# Editing a minibinder against Ancylostoma L-dopachrome isomerase

The target is L-dopachrome isomerase from Ancylostoma, a hookworm; the sequence used may be one domain of the protein.

Target sequence: MICVQYVAVHVVPDQKMTFAGTDGPCGIGILKSIGGVGGSQNNSHAKALFALIKDHLGIEGSRMYIEFVDIGASDIAHNGRTFA

The site is a β-strand and a neighbouring helix, flanked by loops. The binder, 65 residues long, pairs its first strand with the target's strand and lays its helix against the target's helix.

Starting design: DEEARFKELEFTFKYDGVSAAVRAVQLRNGDEPVLRVSVSSDEEDEEEKEEEIAELIEEIFEIVQ

Backbone model:
């Protein structure tokens, strides 16, 4: 069964962060997906993601980490069912 | 039309007097998702920063297809 689109957002403001011991702009992230990540395609994703974040937020790629996680459809559930 | 698909972004960042940790989860059904974010700023530019961060998150989800 395909549900109508659901988007959930949780924001926690006022994060204290450093990178390389310094207090300037930085970021850390995790991108999870059922498929579409993994292997060599992550190189293309990273190139695009780091450029995009630089364009919007001005954060240098040398001050960011992004992890990619390919999750299984059985590893996530909504309304009592997994996506499997 | 596109199939429903799970994507999740966790992104903690600091820029221009704003810092936030965002967790966004998206299921697609073929319509464009609408994201809203809320941040704190000591200045009166919160809405502009909220819109820019929301647009960034939406564009990130489009990269990973």
């Amino acid at each position: 069964m395909i549900c109508v689109q659901y988007v959930a957002v949780h924001v926690v403001p006022d994060q204290k962060m450093t990178f390389a011991g310094t207090d300037g702009p930085c970021g850390i992230g995790i991108l999870k997906s059922i498929g579409g990540v993994g292997g060599s395609q992550n190189n293309s994703h990273a190139k695009a993601l780091f450029a995009l974040i630089k364009d919007h937020l001005g954060i240098e790629g040398s001050r960011m980490y992004i992890e990619f996680v390919d999750i299984g459809a059985s590893d996530i559930a909504h309304n009592g069912r997994t996506f499997a | 039309d596109e199939e429903a698909r799970f994507k999740e972004l966790e992104f903690t960042f600091k820029y221009d007097g704003v810092s936030a940790a965002v967790r966004a989860v998206q299921l697609r059904n073929g319509d464009e998702p609408v994201l809203r974010v809320s941040v704190s700023s000591d200045e009166e530019d919160e809405e502009e920063k909220e819109e820019e961060i929301a647009e960034l998150i939406e564009e990130i989800f489009e990269i990973v297809q």

All structures here are computed, as is every verdict on whether binding rises, falls or holds; nothing is measured. Each round makes one edit to the binder and compares the variant with the incumbent, the best design so far.

## Round 1: Leu56Pro

Leu56, in the binder's helix, rests against the target's Leu52, Ile53, His56 and Leu57. The Leu56Pro variant's engagement with the target is predicted to fade sharply, and the starting design stays. No reliable bound arrangement emerges. Proline lacks the backbone NH that a helix needs, so it probably distorts the helix as well as sacrificing leucine's packing.

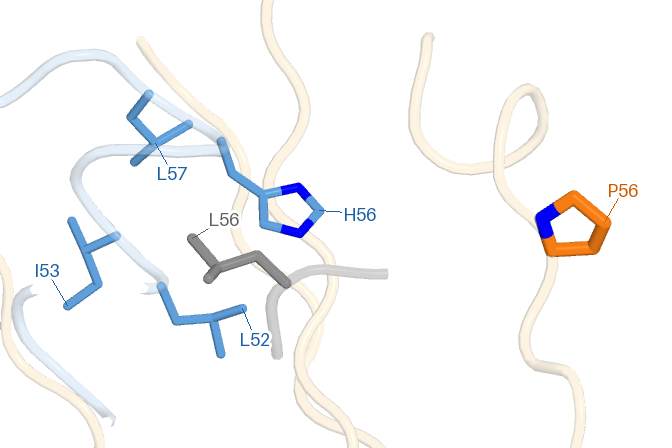
Leu56Pro laid onto the earlier design's pose, with the old side chain gray, the new one orange, and target Leu52, Ile53, His56 and Leu57 blue. Throughout, dashed lines are the polar contacts of just the one model drawn; the text counts only contacts that most of the models share.

## Round 2: Thr12Val

Thr12, in the binder's first strand, touches the target's Gln15 and Met17 and hydrogen-bonds through its backbone to Ile28. Bottom line on Thr12Val: improved predicted binding, and a new incumbent.

Valine keeps the Met17 and Ile28 contacts but leaves Gln15. The binder's Phe11 gains the target's Gly29 and Ile66, and its Phe6 gains Phe83, although its Glu10 loses a salt bridge to Lys32. Replacing a hydroxyl with a methyl preserves the strand-friendly branched shape and probably suits the nonpolar methionine better.

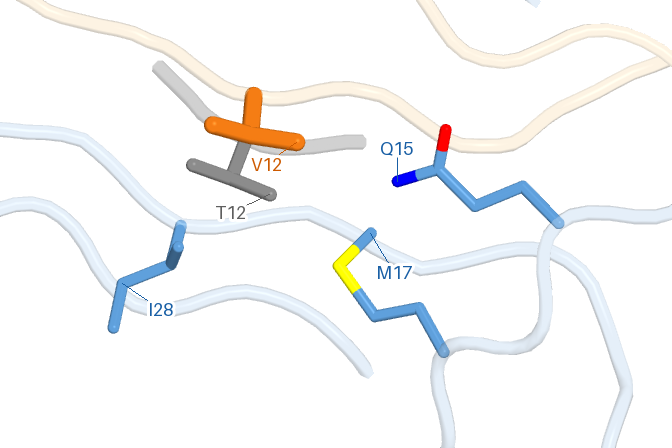
Thr12Val with target Gln15, Met17 and Ile28.

## Round 3: Glu8Trp

Glu8, also in the first strand, makes a backbone hydrogen bond with the target's Lys32. Computed engagement by the Glu8Trp variant wanes steeply, so the edit is dropped.

Tryptophan keeps that bond and lies against the target's Lys32 and Ile76, while the binder's Phe11 loses Gly29 and Ile66. These changes do not clearly explain so large a fall.

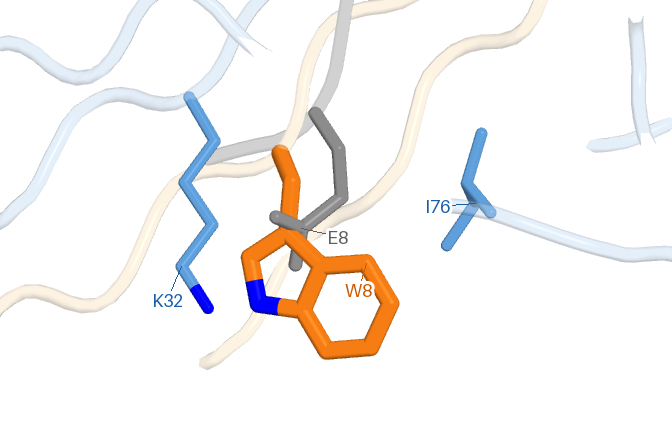
Glu8Trp with target Lys32 and Ile76.

## Round 4: Ser40Asp

Ser40, in the binder's third strand, has no lasting contact with the target. The Ser40Asp variant's engagement is expected to fade, and the incumbent stands. Aspartate lands against the target's Asp14, where repulsion between two negative charges is the likely cost.

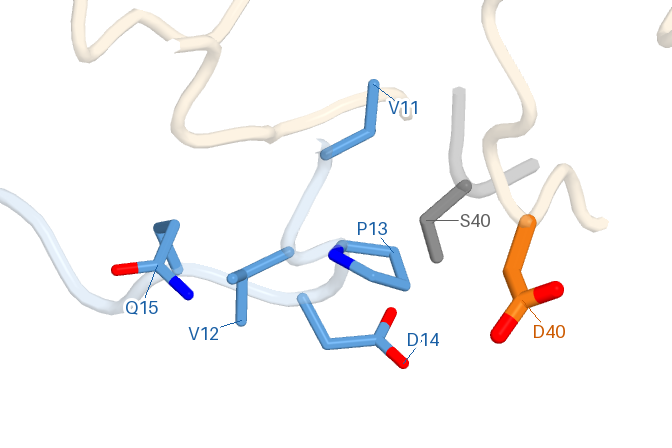
Ser40Asp with target Val11 through Gln15, including Asp14.

## Round 5: Leu56Met

Leu56 still sits among the target's Leu52, Ile53, His56 and Leu57. Bottom line on Leu56Met: poorer predicted binding, so leucine stays.

Methionine reaches the same residues, but the binder's Phe11 loses the target's Gly29 and Ile66, and its Phe13 loses Ile53. Leucine's less flexible, branched side chain may seat the helix better.

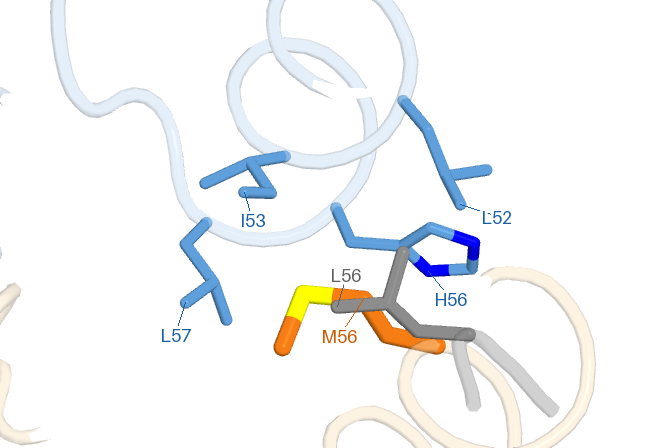
Leu56Met with target Leu52, Ile53, His56 and Leu57.

## Round 6: Tyr15Trp

Tyr15, in the binder's first strand, covers the target's Leu57 and Ile59. Modelled engagement by the Tyr15Trp variant persists almost unchanged, and tyrosine is retained. Tryptophan touches the same pair, suggesting that either aromatic side chain serves this hydrophobic patch.

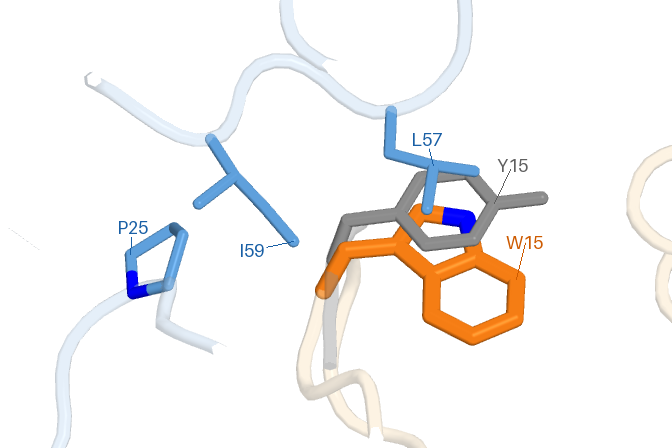
Tyr15Trp with target Pro25, Leu57 and Ile59.

## Round 7: Arg23Asn

Arg23, in the binder's second strand, holds no steady target contact in the incumbent. The Arg23Asn variant's engagement is predicted to intensify, making it the new incumbent, with Val12 carried along.

Asparagine only grazes the target's Ala8 and Val9. Elsewhere the binder's Val64 gains the target's Leu49, and its Lys14 loses a hydrogen bond to Asp23. A short, neutral residue may fit this margin better, though the contacts offer little explanation.

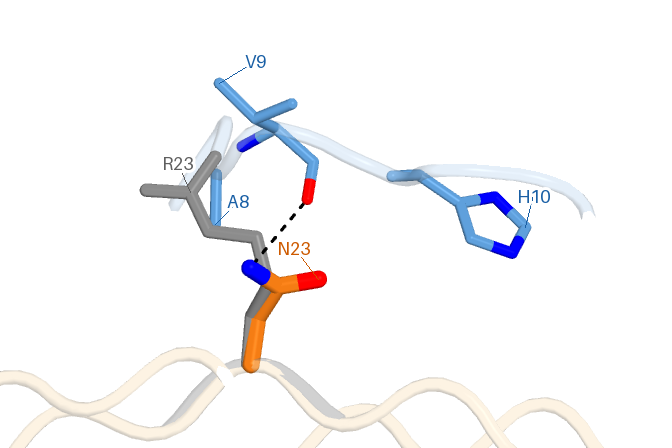
Arg23Asn with target Ala8, Val9 and His10.

## Round 8: Ala4Phe

Ala4, in the binder's opening loop, brushes the target's Ile34. Bottom line on Ala4Phe: predicted binding essentially unaffected, and alanine stays. The ring meets the target's Phe83, but an aromatic contact between a loop and a chain end may be too mobile to add much.

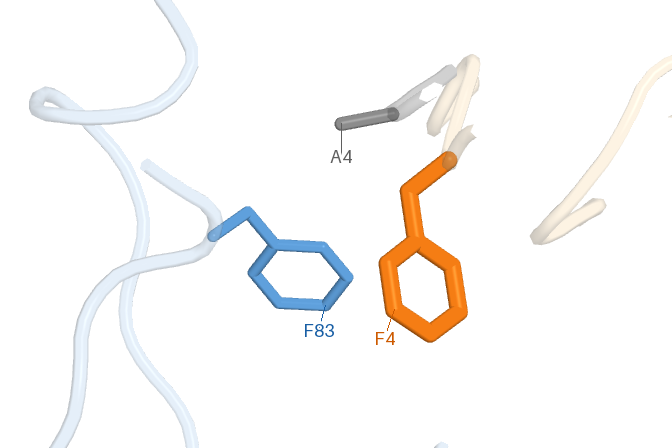
Ala4Phe with target Phe83.

## Round 9: Glu8Met

The binder's Glu8 still pairs its backbone with the target's Lys32. Computed engagement by the Glu8Met variant wanes greatly, and the edit is discarded.

Methionine preserves the pairing and leans on Lys32, while the binder's Phe11 shifts from the target's Gly29 and Ile66 to Gly27, Ile28 and Ile53. Again the added packing brings no predicted benefit, and the cause of the drop is unclear.

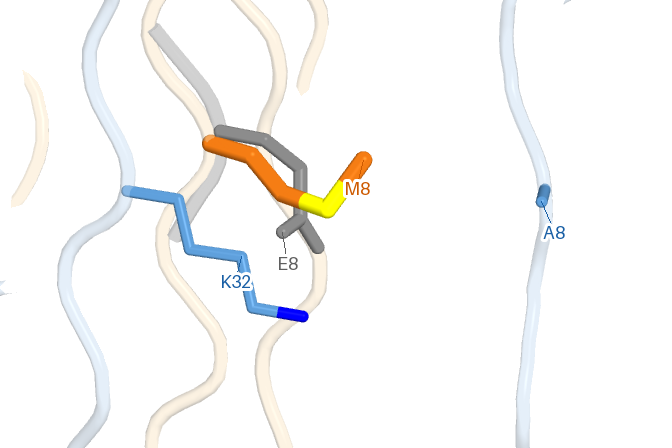
Glu8Met with target Ala8 and Lys32.

## Round 10: Glu52Ile

Glu52, in the binder's helix, touches the target's Leu57. The Glu52Ile variant's engagement is expected to remain steady, so the incumbent is kept. Isoleucine only skims the target's His56 and Leu57, probably burying too little surface to matter.

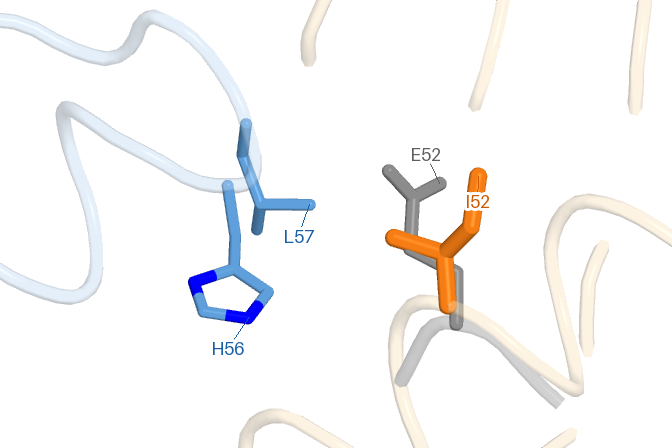
Glu52Ile with target His56 and Leu57.

## Round 11: Asp16Tyr

Asp16, in the loop after the binder's first strand, makes no persistent target contact. Bottom line on Asp16Tyr: much poorer predicted binding, and aspartate stays.

Tyrosine meets the target's Pro25, the binder shifts position, and its Lys14 loses both a salt bridge to the target's Asp23 and packing against Cys26. Accommodating the ring may pull this end of the strand out of place.

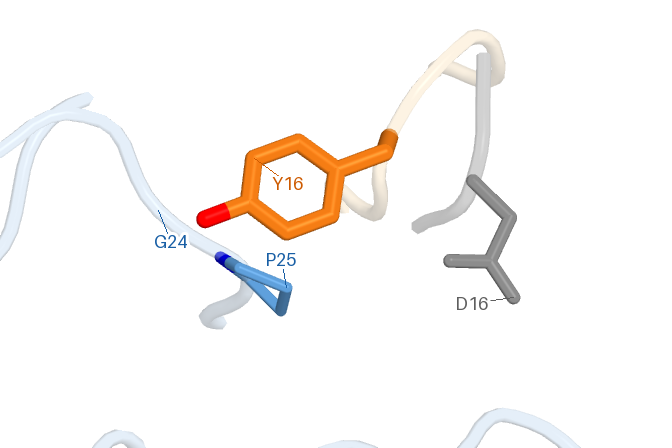
Asp16Tyr with target Gly24 and Pro25.

## Round 12: Arg36Lys

Arg36, in the binder's third strand, has no regular partner on the target. Modelled engagement by the Arg36Lys variant wanes sharply, leaving the incumbent in place.

Lysine touches the target's Val9 and Val11, while the binder's Phe11 shifts and its Phe13 loses Ile53. The charge is conserved, and the contacts do not readily explain the size of the loss.

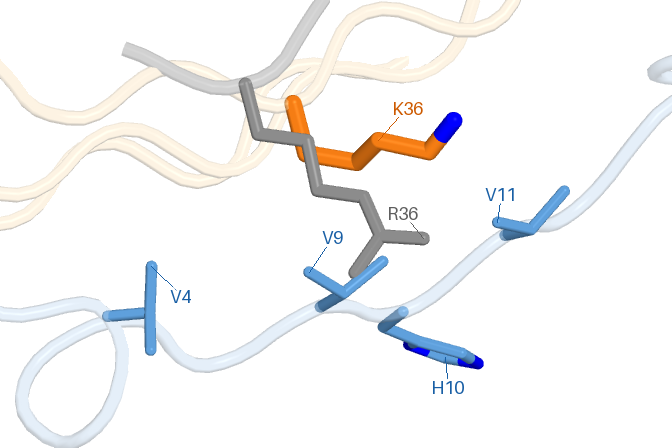
Arg36Lys with target Val4, Val9, His10 and Val11.

## Round 13: Asn23Lys

The binder's Asn23 lightly touches the target's Ala8 and Val9. The Asn23Lys variant's engagement is predicted to fade, so asparagine remains.

Lysine grazes the target's Ala8 and His10, and the binder's Val64 loses Leu49. Both arginine and lysine trail asparagine, suggesting that length, positive charge or both are unwelcome here.

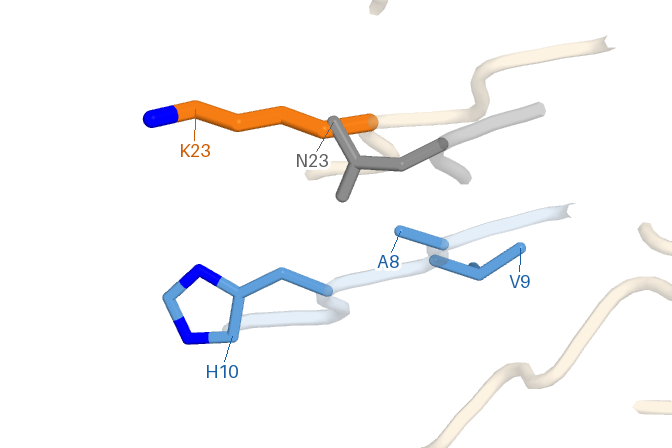
Asn23Lys with target Ala8, Val9 and His10.

## Round 14: Ser19Pro

Ser19, in the binder's second strand, has no sustained target contact in the incumbent. Bottom line on Ser19Pro: poorer predicted binding, and serine is kept.

Proline meets the target's Gln15 and Met17, but the binder's helix loses contacts with Leu49 and Leu57. Its rigid backbone may strain the strand and change how the binder sits.

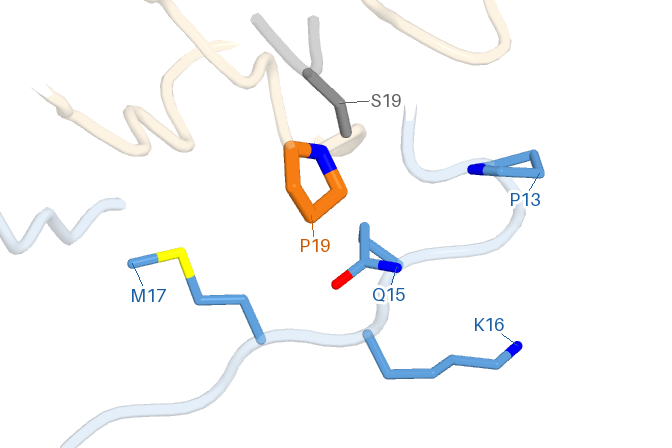
Ser19Pro with target Pro13, Gln15, Lys16 and Met17.

## Round 15: Lys7Arg

Lys7, in the binder's first strand, lies against the target's Ser33. Computed engagement by the Lys7Arg variant wanes, and lysine stays. Arginine keeps both the charge and that contact. The binder's Val64 loses the target's Leu49, but no local cause is evident.

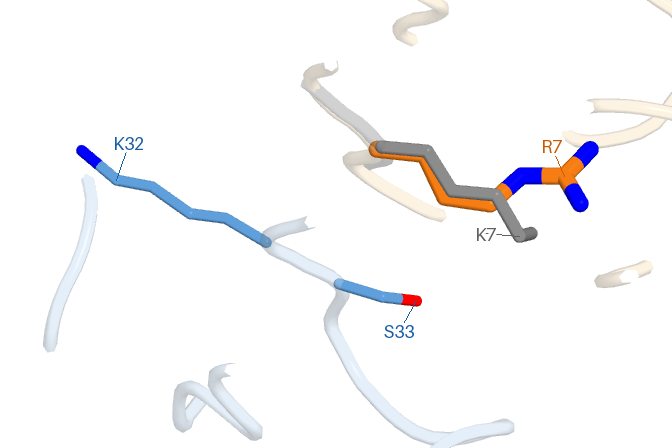
Lys7Arg with target Lys32 and Ser33.

## Round 16: Glu8Trp

Glu8, backbone-bonded to the target's Lys32, receives the same edit as in round 3, now in a binder carrying Asn23. The Glu8Trp variant's engagement is predicted to remain about steady, and the incumbent stands.

Tryptophan again touches the target's Lys32 and Ile76, and the binder's Phe11 again loses Gly29 and Ile66, so that loss alone cannot explain the earlier falls. The differing outcomes may reflect the changed background or uncertainty in the prediction.

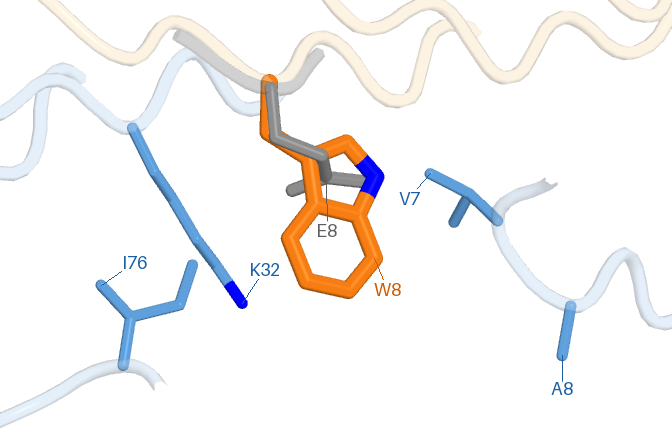
Glu8Trp with target Val7, Ala8, Lys32 and Ile76.

## The final design

The best design overall is Thr12Val+Arg23Asn, predicted to bind far better than the starting design, with a confidently modelled interface.

Final sequence: DEEARFKELEFVFKYDGVSAAVNAVQLRNGDEPVLRVSVSSDEEDEEEKEEEIAELIEEIFEIVQ

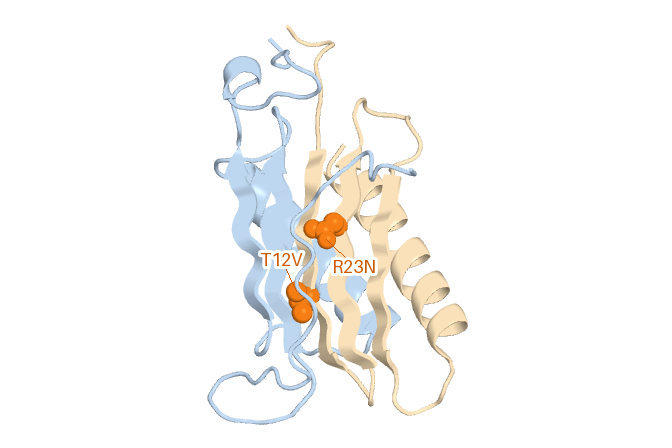
The final complex, with the target pale blue, the binder pale orange and the side chains changed by Thr12Val+Arg23Asn as orange spheres.

## What this target wants

The predictions favor a binder strand whose backbone pairs with the target's Cys26, Ile28, Ile30, Lys32 and Ile34. Along it, the binder's Phe6, Leu9, Phe11 and Phe13 supply hydrophobic packing, position 12 prefers valine to threonine beside the target's Met17, and position 15 accepts tyrosine or tryptophan. The binder's Glu10 and Lys14 complement the charges of the target's Lys32 and Asp23.

In the binder's helix, Leu56, Ile60, Ile63 and Val64 provide aliphatic cover for the target's helix, with leucine the best residue tried at 56. At binder position 23, short, neutral asparagine is favored over long, positive side chains.

The predictions argue against proline at binder positions 19 and 56, a negative charge facing the target's Asp14, and a bulky ring at binder position 16. Even the conservative swaps at 7 and 36 fare worse. Larger or more hydrophobic residues at 4, 8 and 52 bring no predicted gain, and at 8 they can cost a great deal.